Side-chain replacements in a nanobody against a WYL domain-containing protein

The starting design is a nanobody (VHH) of 113 residues, modelled with its CDR2 along a strand and adjoining loops of the target and its CDR1 against a helical patch. The target is a WYL domain-containing protein from Hominiventricola filiformis, or possibly one domain of it.

Target sequence: MAAYAKATFGLYQGNKEKVHIQFPNSMCGVFIDRFGKDITFRPVNAEYSECAVDVNVSPQFFGWIFSLGKNVKVTRPVSVVEQMRKAAEEFVENY

Starting design: QVQLQESGGGLVQAGGSLRLSCAASGNLASLIIMGWYRQAPGKEREFVAAISRNGNTAYADSVKGRFTISRDNAKNTVYLQMNSLKPEDTAVYYCASIDKSYWGQGTQVTVSS

The two are predicted to dock like this:
């Protein structure tokens, strides 16, 4: 049971968190496409906005954030920011 | 492409008020972040205020407490209420869809002392 559940529910490897993501204003559509059109946006300044979304914090989530480019970042909570930083350091070691 | 048309600019004495309007030619609700910018003579265009489709706002420090951005999706219009106007607020004011980089043609605001 435990081995079967682990193999079937590998998506539970991440922790559910409400994360805040800051991104260039031009990218609002990217976040709607991923998280649905009902997500809340908050303008930050002339260049950036943020949203708050519920995610499973996982290597797949980190990979998706990295794929959006250097101007997209997780800003909260601090624990996830630190996990993002660590994931980036490990990724660099492969190259 | 959505077209944006500003109105409501003019000449006003210091301490006065003006309300700018920005009419969108399409569905305003599809424009996620709307904003106002201004450009004074000899200066670069600067950010004034932004509003998301959810009603969340941000302001430049120079206008906080004096200016209020709002949007009315039913009327496809964004507003900038400008109170306690100062000569330093003299500029051409532009409405923009910040997320799509669409710009209006601008409306002149002149504040005399």
């Amino acid at each position: 049971m435990a081995a079967y559940a682990k193999a079937t529910f590998g998506l539970y490897q991440g922790n559910k968190e409400k994360v805040h993501i800051q991104f260039p204003n031009s990218m609002c559509g990217v976040f709607i496409d991923r998280f649905g059109k009902d997500i809340t946006f908050r303008p930050v300044n002339a260049e950036y906005s943020e949203c708050a979304v519920d995610v499973n914090v996982s290597p797949q989530f980190f990979g998706w954030i990295f794929s959006l480019g250097k101007n997209v970042k997780v800003t909260r909570p601090v624990s996830v920011v630190e996990q993002m930083r660590k994931a980036a350091e490990e990724f660099v070691e492969n190259y | 492409q959505v077209q944006l048309q500003e109105s409501g600019g003019g000449l006003v004495q210091a301490g006065g008020s003006l309300r700018l309007s920005c009419a969108a030619s399409g569905n305003l609700a599809s424009l996620i972040i709307m904003g106002w910018y201004r450009q004074a003579p000899g200066k670069e265009r600067e950010f004034v205020a932004a509003i998301s489709r959810n009603g969340n706002t941000a302001y430049a420090d120079s206008v906080k407490g004096r200016f209020t951005i709002s949007r009315d999706n039913a009327k496809n219009t964004v507003y900038l209420q400008m109170n306690s106007l100062k000569p330093e607020d003299t500029a051409v004011y532009y409405c923009a869809s910040i997320d799509k980089s669409y710009w209006g043609q601008g409306t002149q605001v002149t504040v005399s002392s």

All structures and binding outcomes here are computed predictions, and none comes from an experiment. Residues are numbered sequentially along each chain, not by an antibody scheme.

In CDR1, binder I32 and I33 meet the patch around target C28. In CDR2, binder S52, N54 and N56 hydrogen-bond to the backbone of target F41, R53 bonds to that of target K37, and A50 and A58 rest on target P43. Binder F47 in the framework touches target A46, and I98 in CDR3 touches target N25. Each step makes replacements in the incumbent, the best design so far.

1. What does I32→P do? Binder I32 lies against target C28, I32 and F41. Result: Predicted binding is far weaker, and the model cannot place the nanobody with confidence. Proline probably covers less of this hydrophobic patch, and its ring may also distort CDR1.

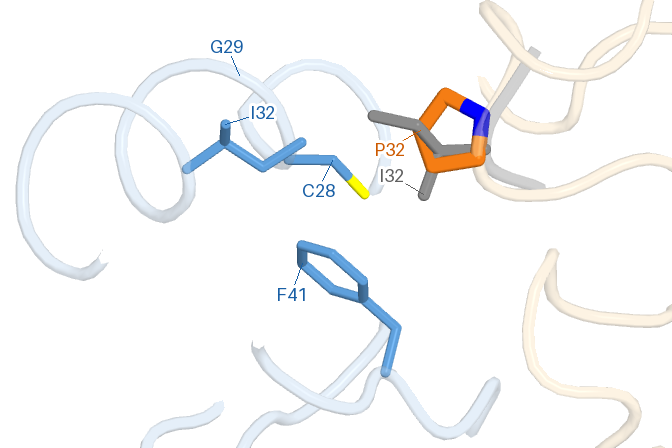
Binder I32→P on the earlier pose, with the old side chain gray, the new one orange and target C28, G29, I32 and F41 blue. Throughout, dashed lines are the polar contacts of just the one model drawn; the text follows the consensus of the predictions, so the two can differ.

2. How does the pair I32→N and I51→Y fare? Binder I32 covers target C28, I32 and F41, while I51 only grazes target P43. Result: This is a large predicted loss, with no reliable pose. A polar amide may suit the patch poorly, or tyrosine may crowd CDR2, but the step cannot separate the two.

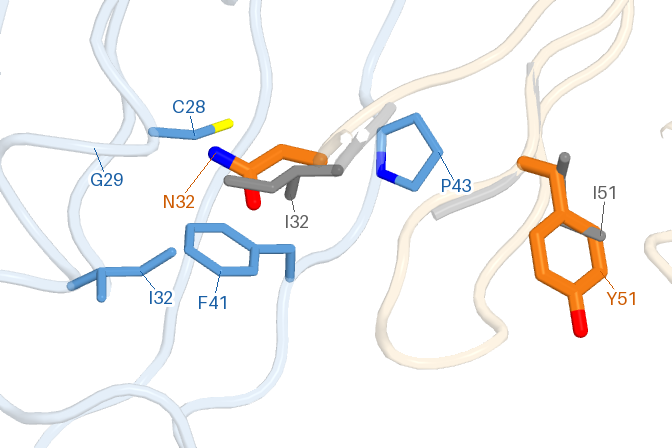
Binder I32→N and I51→Y on the earlier pose, near target C28, I32, F41 and P43.

3. What follows from I33→V with S52→W? Binder I33 touches target C28, and S52 sits against target F41 and bonds to its backbone. Result: The variant is far less likely to bind, by the model. No dependable pose emerges. Tryptophan is plausibly too big for the serine's place, though the shorter valine may also contribute.

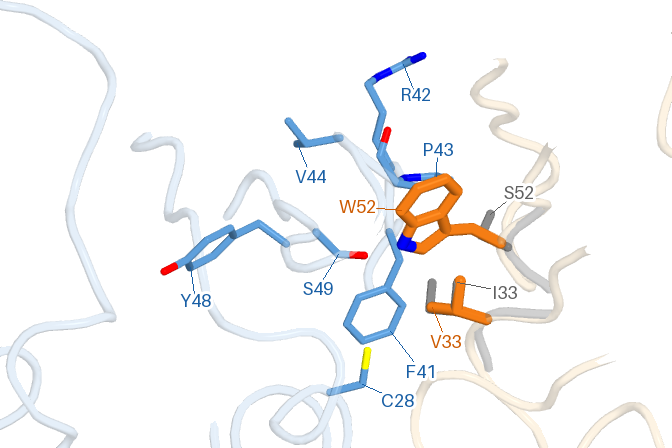
Binder S52→W and I33→V on the earlier pose, near target C28, F41, P43 and S49.

4. What happens with N56→L? Binder N56 bonds to the backbone of target F41 and leans on target R42. Result: The replacement is predicted to boost binding, and it enters the incumbent. L56 gives up the hydrogen bond but stays against R42. Leucine may suit the nonpolar stem of that arginine, while binder S52 and N54 still serve the target backbone.

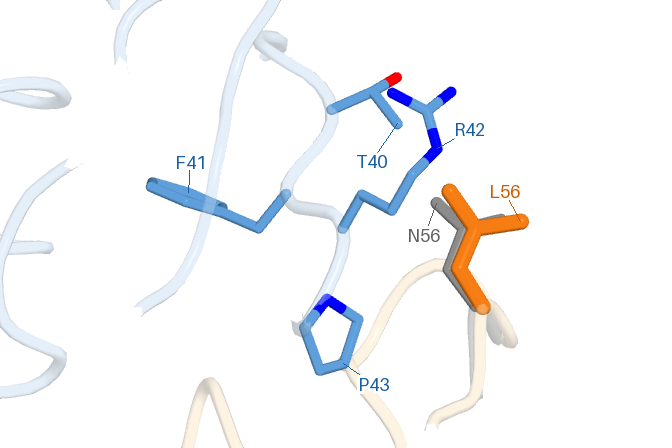
Binder N56→L beside target T40, F41, R42 and P43.

5. How does A50→D affect the design? Binder A50 rests its methyl group on target P43. Result: Predicted binding is much weaker, and the placement becomes uncertain. The likely cost is shielding a larger, charged group from water beside a proline ring that cannot compensate for it.

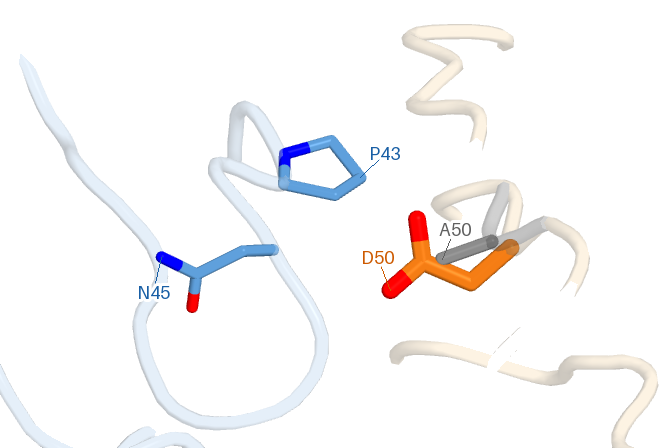
Binder A50→D on the earlier pose, near target P43 and N45.

6. What comes of R53→F? Binder R53 hydrogen-bonds to the backbone of target K37. Result: The change is expected to reduce affinity. F53 lies against target I32, K37 and F41, and binder D99 gains contact with target C28. However, binder N54 loses both its contact with target T40 and its bond to the F41 backbone. Making room for the ring seems to cost more than the new packing returns.

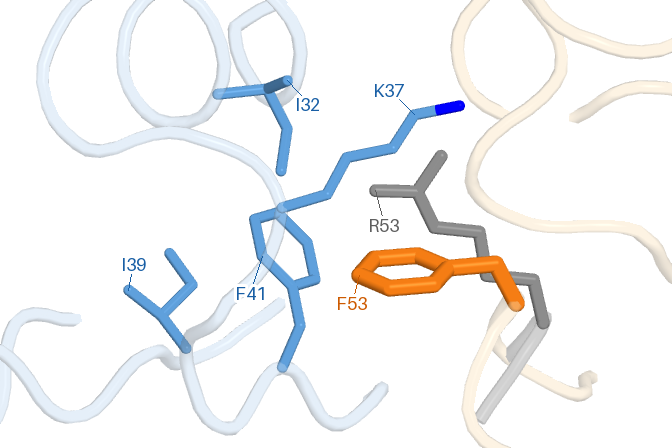
Binder R53→F with target I32, K37, I39 and F41.

7. What do S52→A and R53→Q do together? Binder S52 bonds to the target F41 backbone and touches F41 and P43, while R53 bonds to the target K37 backbone. Result: The pair brings a predicted loss. A52 only brushes target I32, Q53 finds no lasting partner, and the pose shifts. Binder I32 trades target I32 and F41 for G29, binder I33 gains target F41, and binder F47 moves from target A46 to P43. The missing hydrogen bonds may have held the nanobody in register.

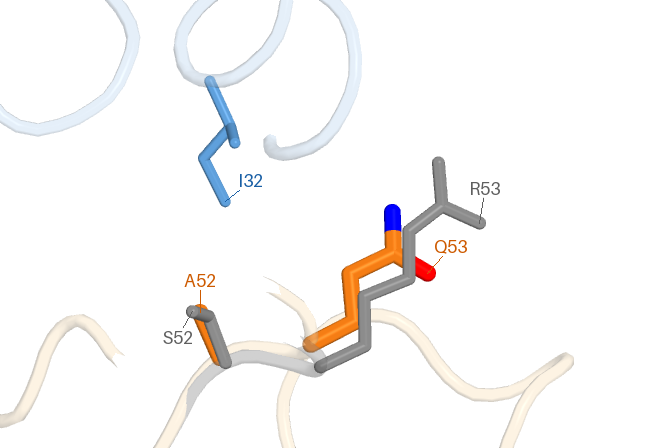
Binder S52→A and R53→Q near target I32, with the old binder laid onto the new pose.

8. How do L31→F and L56→N play out? Binder L31 has no stable contact with the target, and L56 leans on target R42. Result: By the model, this variant is less likely to bind. F31 also has no stable contact, while N56 touches R42 and regains the bond to the target F41 backbone. Undoing step 4 could account for the loss, although an effect of F31 cannot be excluded.

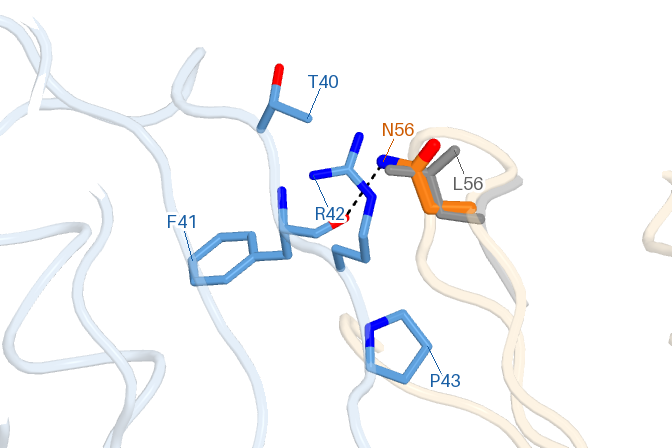
Binder L56→N beside target T40, F41, R42 and P43.

9. What is the effect of S52→E with D99→Q? Binder S52 sits against target F41 and P43, bonded to the F41 backbone, and D99 skims target N25, S26 and C28. Result: The pair is predicted to diminish binding sharply, and the model settles on no pose. Glutamate may bring too much length and charge to a tight spot, but the glutamine's share is unknown.

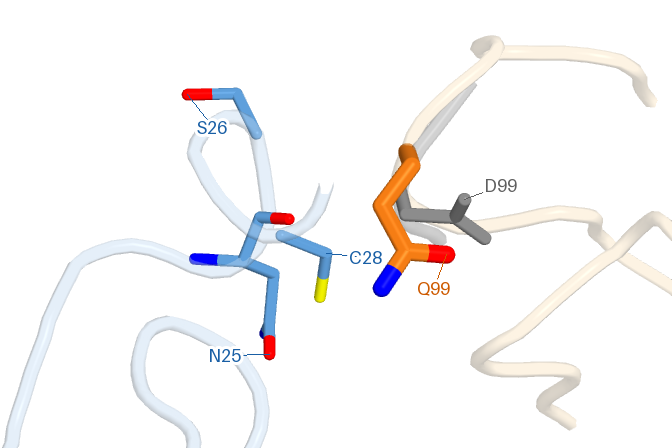
Binder D99→Q on the earlier pose, near target N25, S26 and C28.

10. What does A58→V change? Binder A58 touches target P43. Result: Predicted binding is stronger, and V58 joins L56 in the incumbent. Valine reaches along target P43, V44 and N45, while binder A50 loses its contact with P43. The added methyl groups probably fill space along the strand that alanine leaves empty.

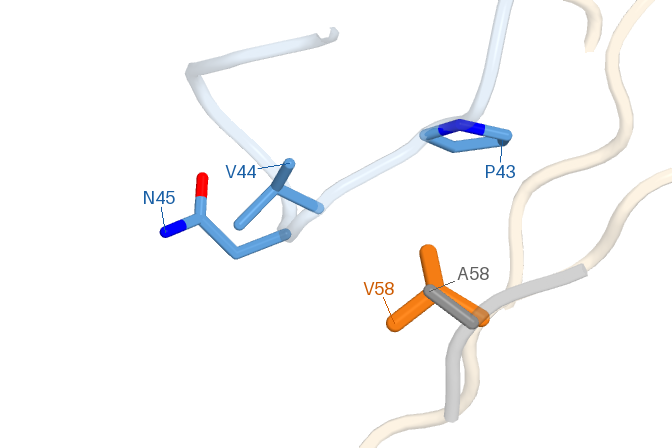
Binder A58→V against target P43, V44 and N45.

11. What does L56→N do alone, with V58 present? Binder L56 lies on target R42. Result: Predicted binding is about the same, so the incumbent keeps leucine. N56 touches R42 and bonds to the target F41 backbone, while binder S52 loses contact with target P43. These changes may offset each other, and the advantage of leucine in step 4 appears to depend on its surroundings.

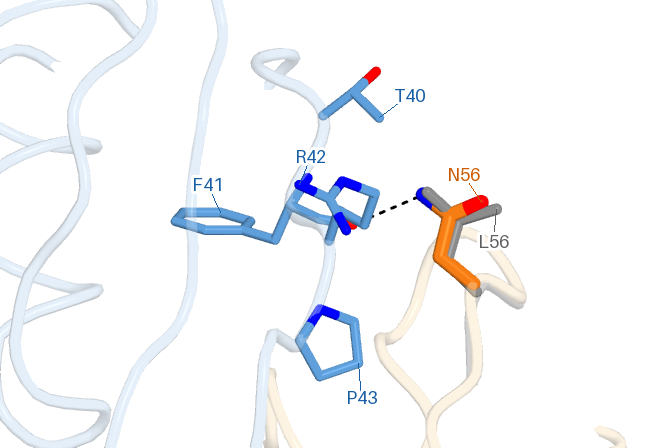
Binder L56→N with target T40, F41, R42 and P43.

12. How does V58→L fare? Binder V58 spans target P43, V44 and N45. Result: The model finds the variant far less likely to bind and gives it no trustworthy placement. Leucine is also hydrophobic, so its extra length and different branching are the probable obstacles.

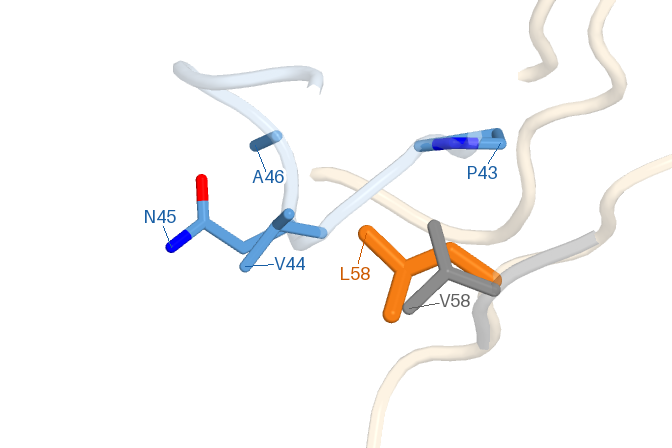
Binder V58→L on the earlier pose, near target P43, V44, N45 and A46.

13. What follows from I33→M? In the incumbent, binder I33 rests against target N25 and C28. Result: A large predicted loss follows. M33 touches target P43 instead, and binder S52 loses its own contact with that proline. The long, flexible side chain seems to abandon the helical patch and intrude on CDR2.

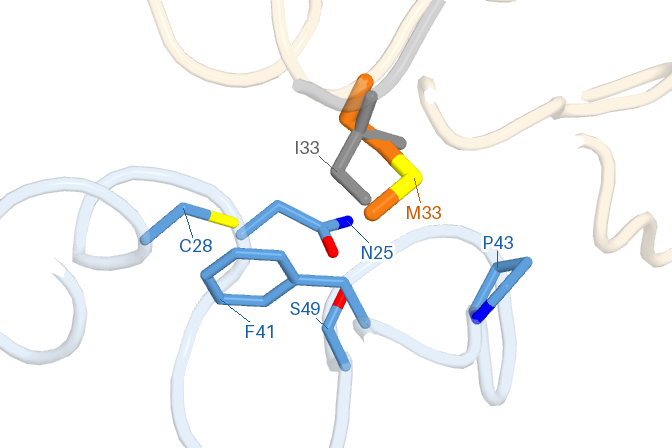
Binder I33→M among target N25, C28, F41, P43 and S49.

14. What about I33→V on its own? Binder I33 again starts against target N25 and C28. Result: The replacement is expected to reduce affinity greatly. The nanobody adopts a different pose, with V33 on target C28 and I32. Since valine and methionine both fare badly, the fit probably depends on isoleucine's particular shape. This also cautions against blaming step 3 on tryptophan alone.

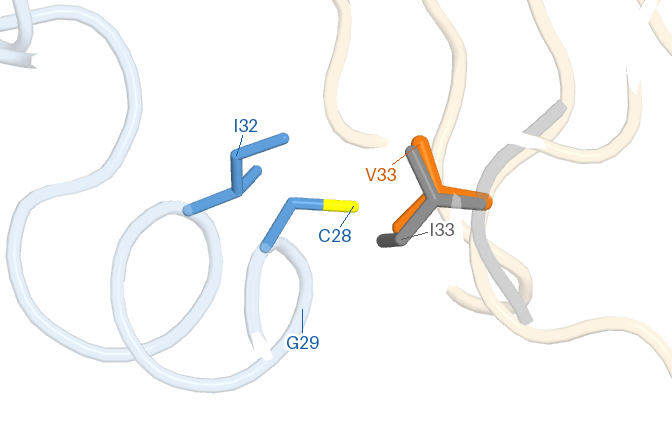
Binder I33→V near target C28, G29 and I32, with the old binder laid onto the new pose.

15. What happens with V58→G? Binder V58 covers target P43, V44 and N45. Result: Predicted binding is far weaker, with no convincing pose. Glycine removes the side chain and may loosen the backbone too. Alongside alanine and leucine, it suggests a narrow size preference centred on valine.

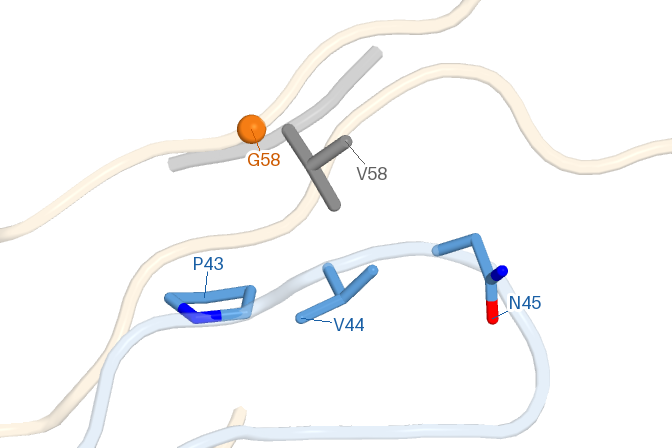
Binder V58→G beside target P43, V44 and N45.

16. How does the design respond to R53→S with N54→Q? Binder R53 bonds to the target K37 backbone, while N54 touches target T40 and bonds to the F41 backbone. Result: The predicted loss is large, and the pose is unresolved. Glutamine's extra carbon may carry the amide past its partner, though neither replacement is tested alone.

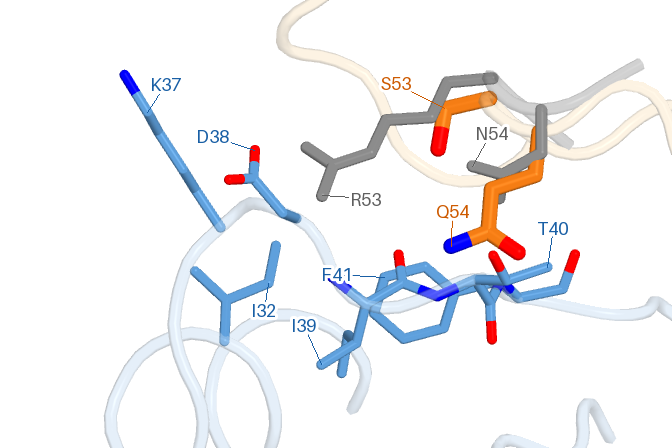
Binder N54→Q and R53→S on the earlier pose, near target I32 and K37 through F41.

17. What comes of A29→S with R53→V? Binder A29 makes no consistent target contact, and R53 bonds to the target K37 backbone. Result: The pair is expected to enhance affinity, and both replacements pass into the incumbent. S29 has no consistent contact either, and V53 loses the bond and merely grazes target F41. The contacts do not explain the gain, and neither replacement can take sole credit.

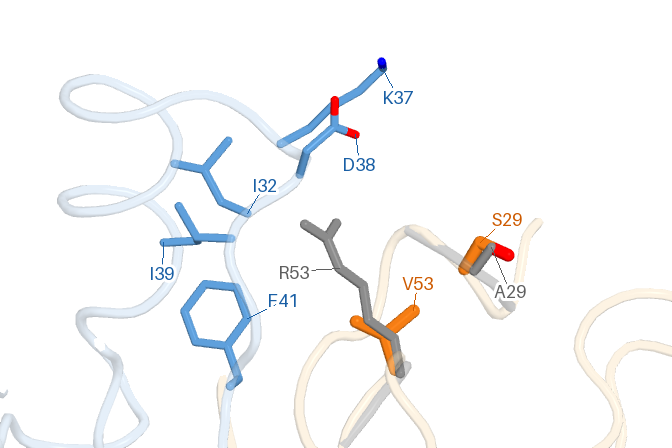
Binder R53→V and A29→S with target I32, K37, D38, I39 and F41.

18. What is the effect of I32→V? Binder I32 lies on target C28, I32 and F41. Result: Predicted binding is essentially unchanged, and the incumbent retains isoleucine. V32 keeps target C28 and F41 but no longer reaches target I32. In light of steps 1 and 2, a branched hydrophobic side chain on C28 and F41 appears to be enough.

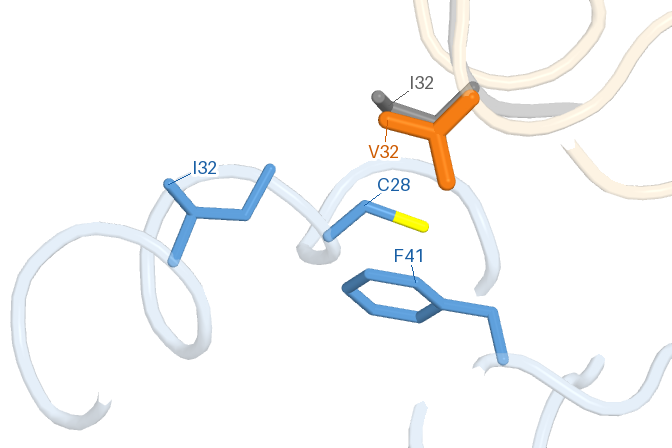
Binder I32→V against target C28, I32 and F41.

19. What do S52→L and D99→S do together? Binder S52 bonds to the target F41 backbone and touches F41 and P43, and D99 now rests on target C28. Result: The variant is much less likely to bind, by the model, which cannot position it reliably. Leucine is bulkier than serine and lacks its hydroxyl, a plausible cause, but shortening D99 may matter as well.

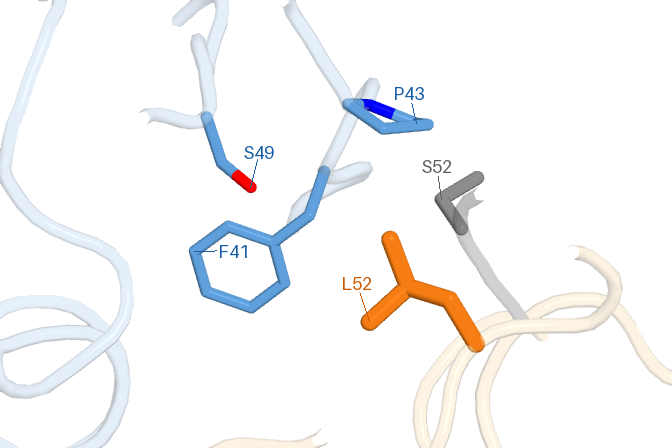
Binder S52→L near target F41, P43 and S49.

The best design overall is the incumbent from step 17, carrying A29→S, R53→V, N56→L and A58→V. Its predicted binding is far stronger than that of the starting design, and the model is confident of its interface.

Final design: QVQLQESGGGLVQAGGSLRLSCAASGNLSSLIIMGWYRQAPGKEREFVAAISVNGLTVYADSVKGRFTISRDNAKNTVYLQMNSLKPEDTAVYYCASIDKSYWGQGTQVTVSS

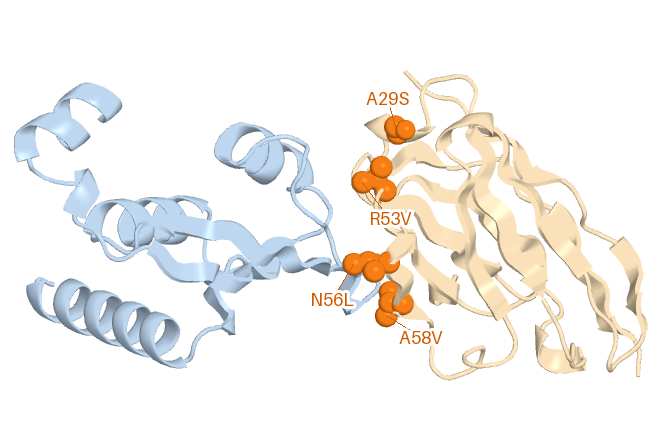
The final complex, with the target pale blue, the binder pale orange and side chains that differ from the start as orange spheres.

For this target, the predictions favor compact polar side chains at the backbone of target F41, flanked by closely fitted hydrophobic ones. Binder S52 and N54 supply the hydrogen bonds. Every variant that replaces either is a predicted loss, although each also carries a second replacement.

At the helical patch, the model favors isoleucine or valine at binder position 32, against target C28 and F41, and isoleucine at 33, against target N25 and C28. Along the strand, it favors valine at binder position 58, over target P43 to N45. Leucine at binder position 56 suits target R42, though asparagine does about as well once V58 is present. Binder F47, I98 and D99 complete the interface on target A46, N25 and C28 respectively, but no step isolates their preferences. Binder position 53 can do without its bond to target K37, at least as valine paired with S29.

In the binder, the predictions argue against proline at 32, methionine or valine at 33, aspartate at 50, phenylalanine at 53, and glycine or leucine at 58. Less directly, they discourage asparagine at 32 and bulk or charge at 52. Added hydrophobic surface appears to help only where its shape fits and the central hydrogen bonds from S52 and N54 survive.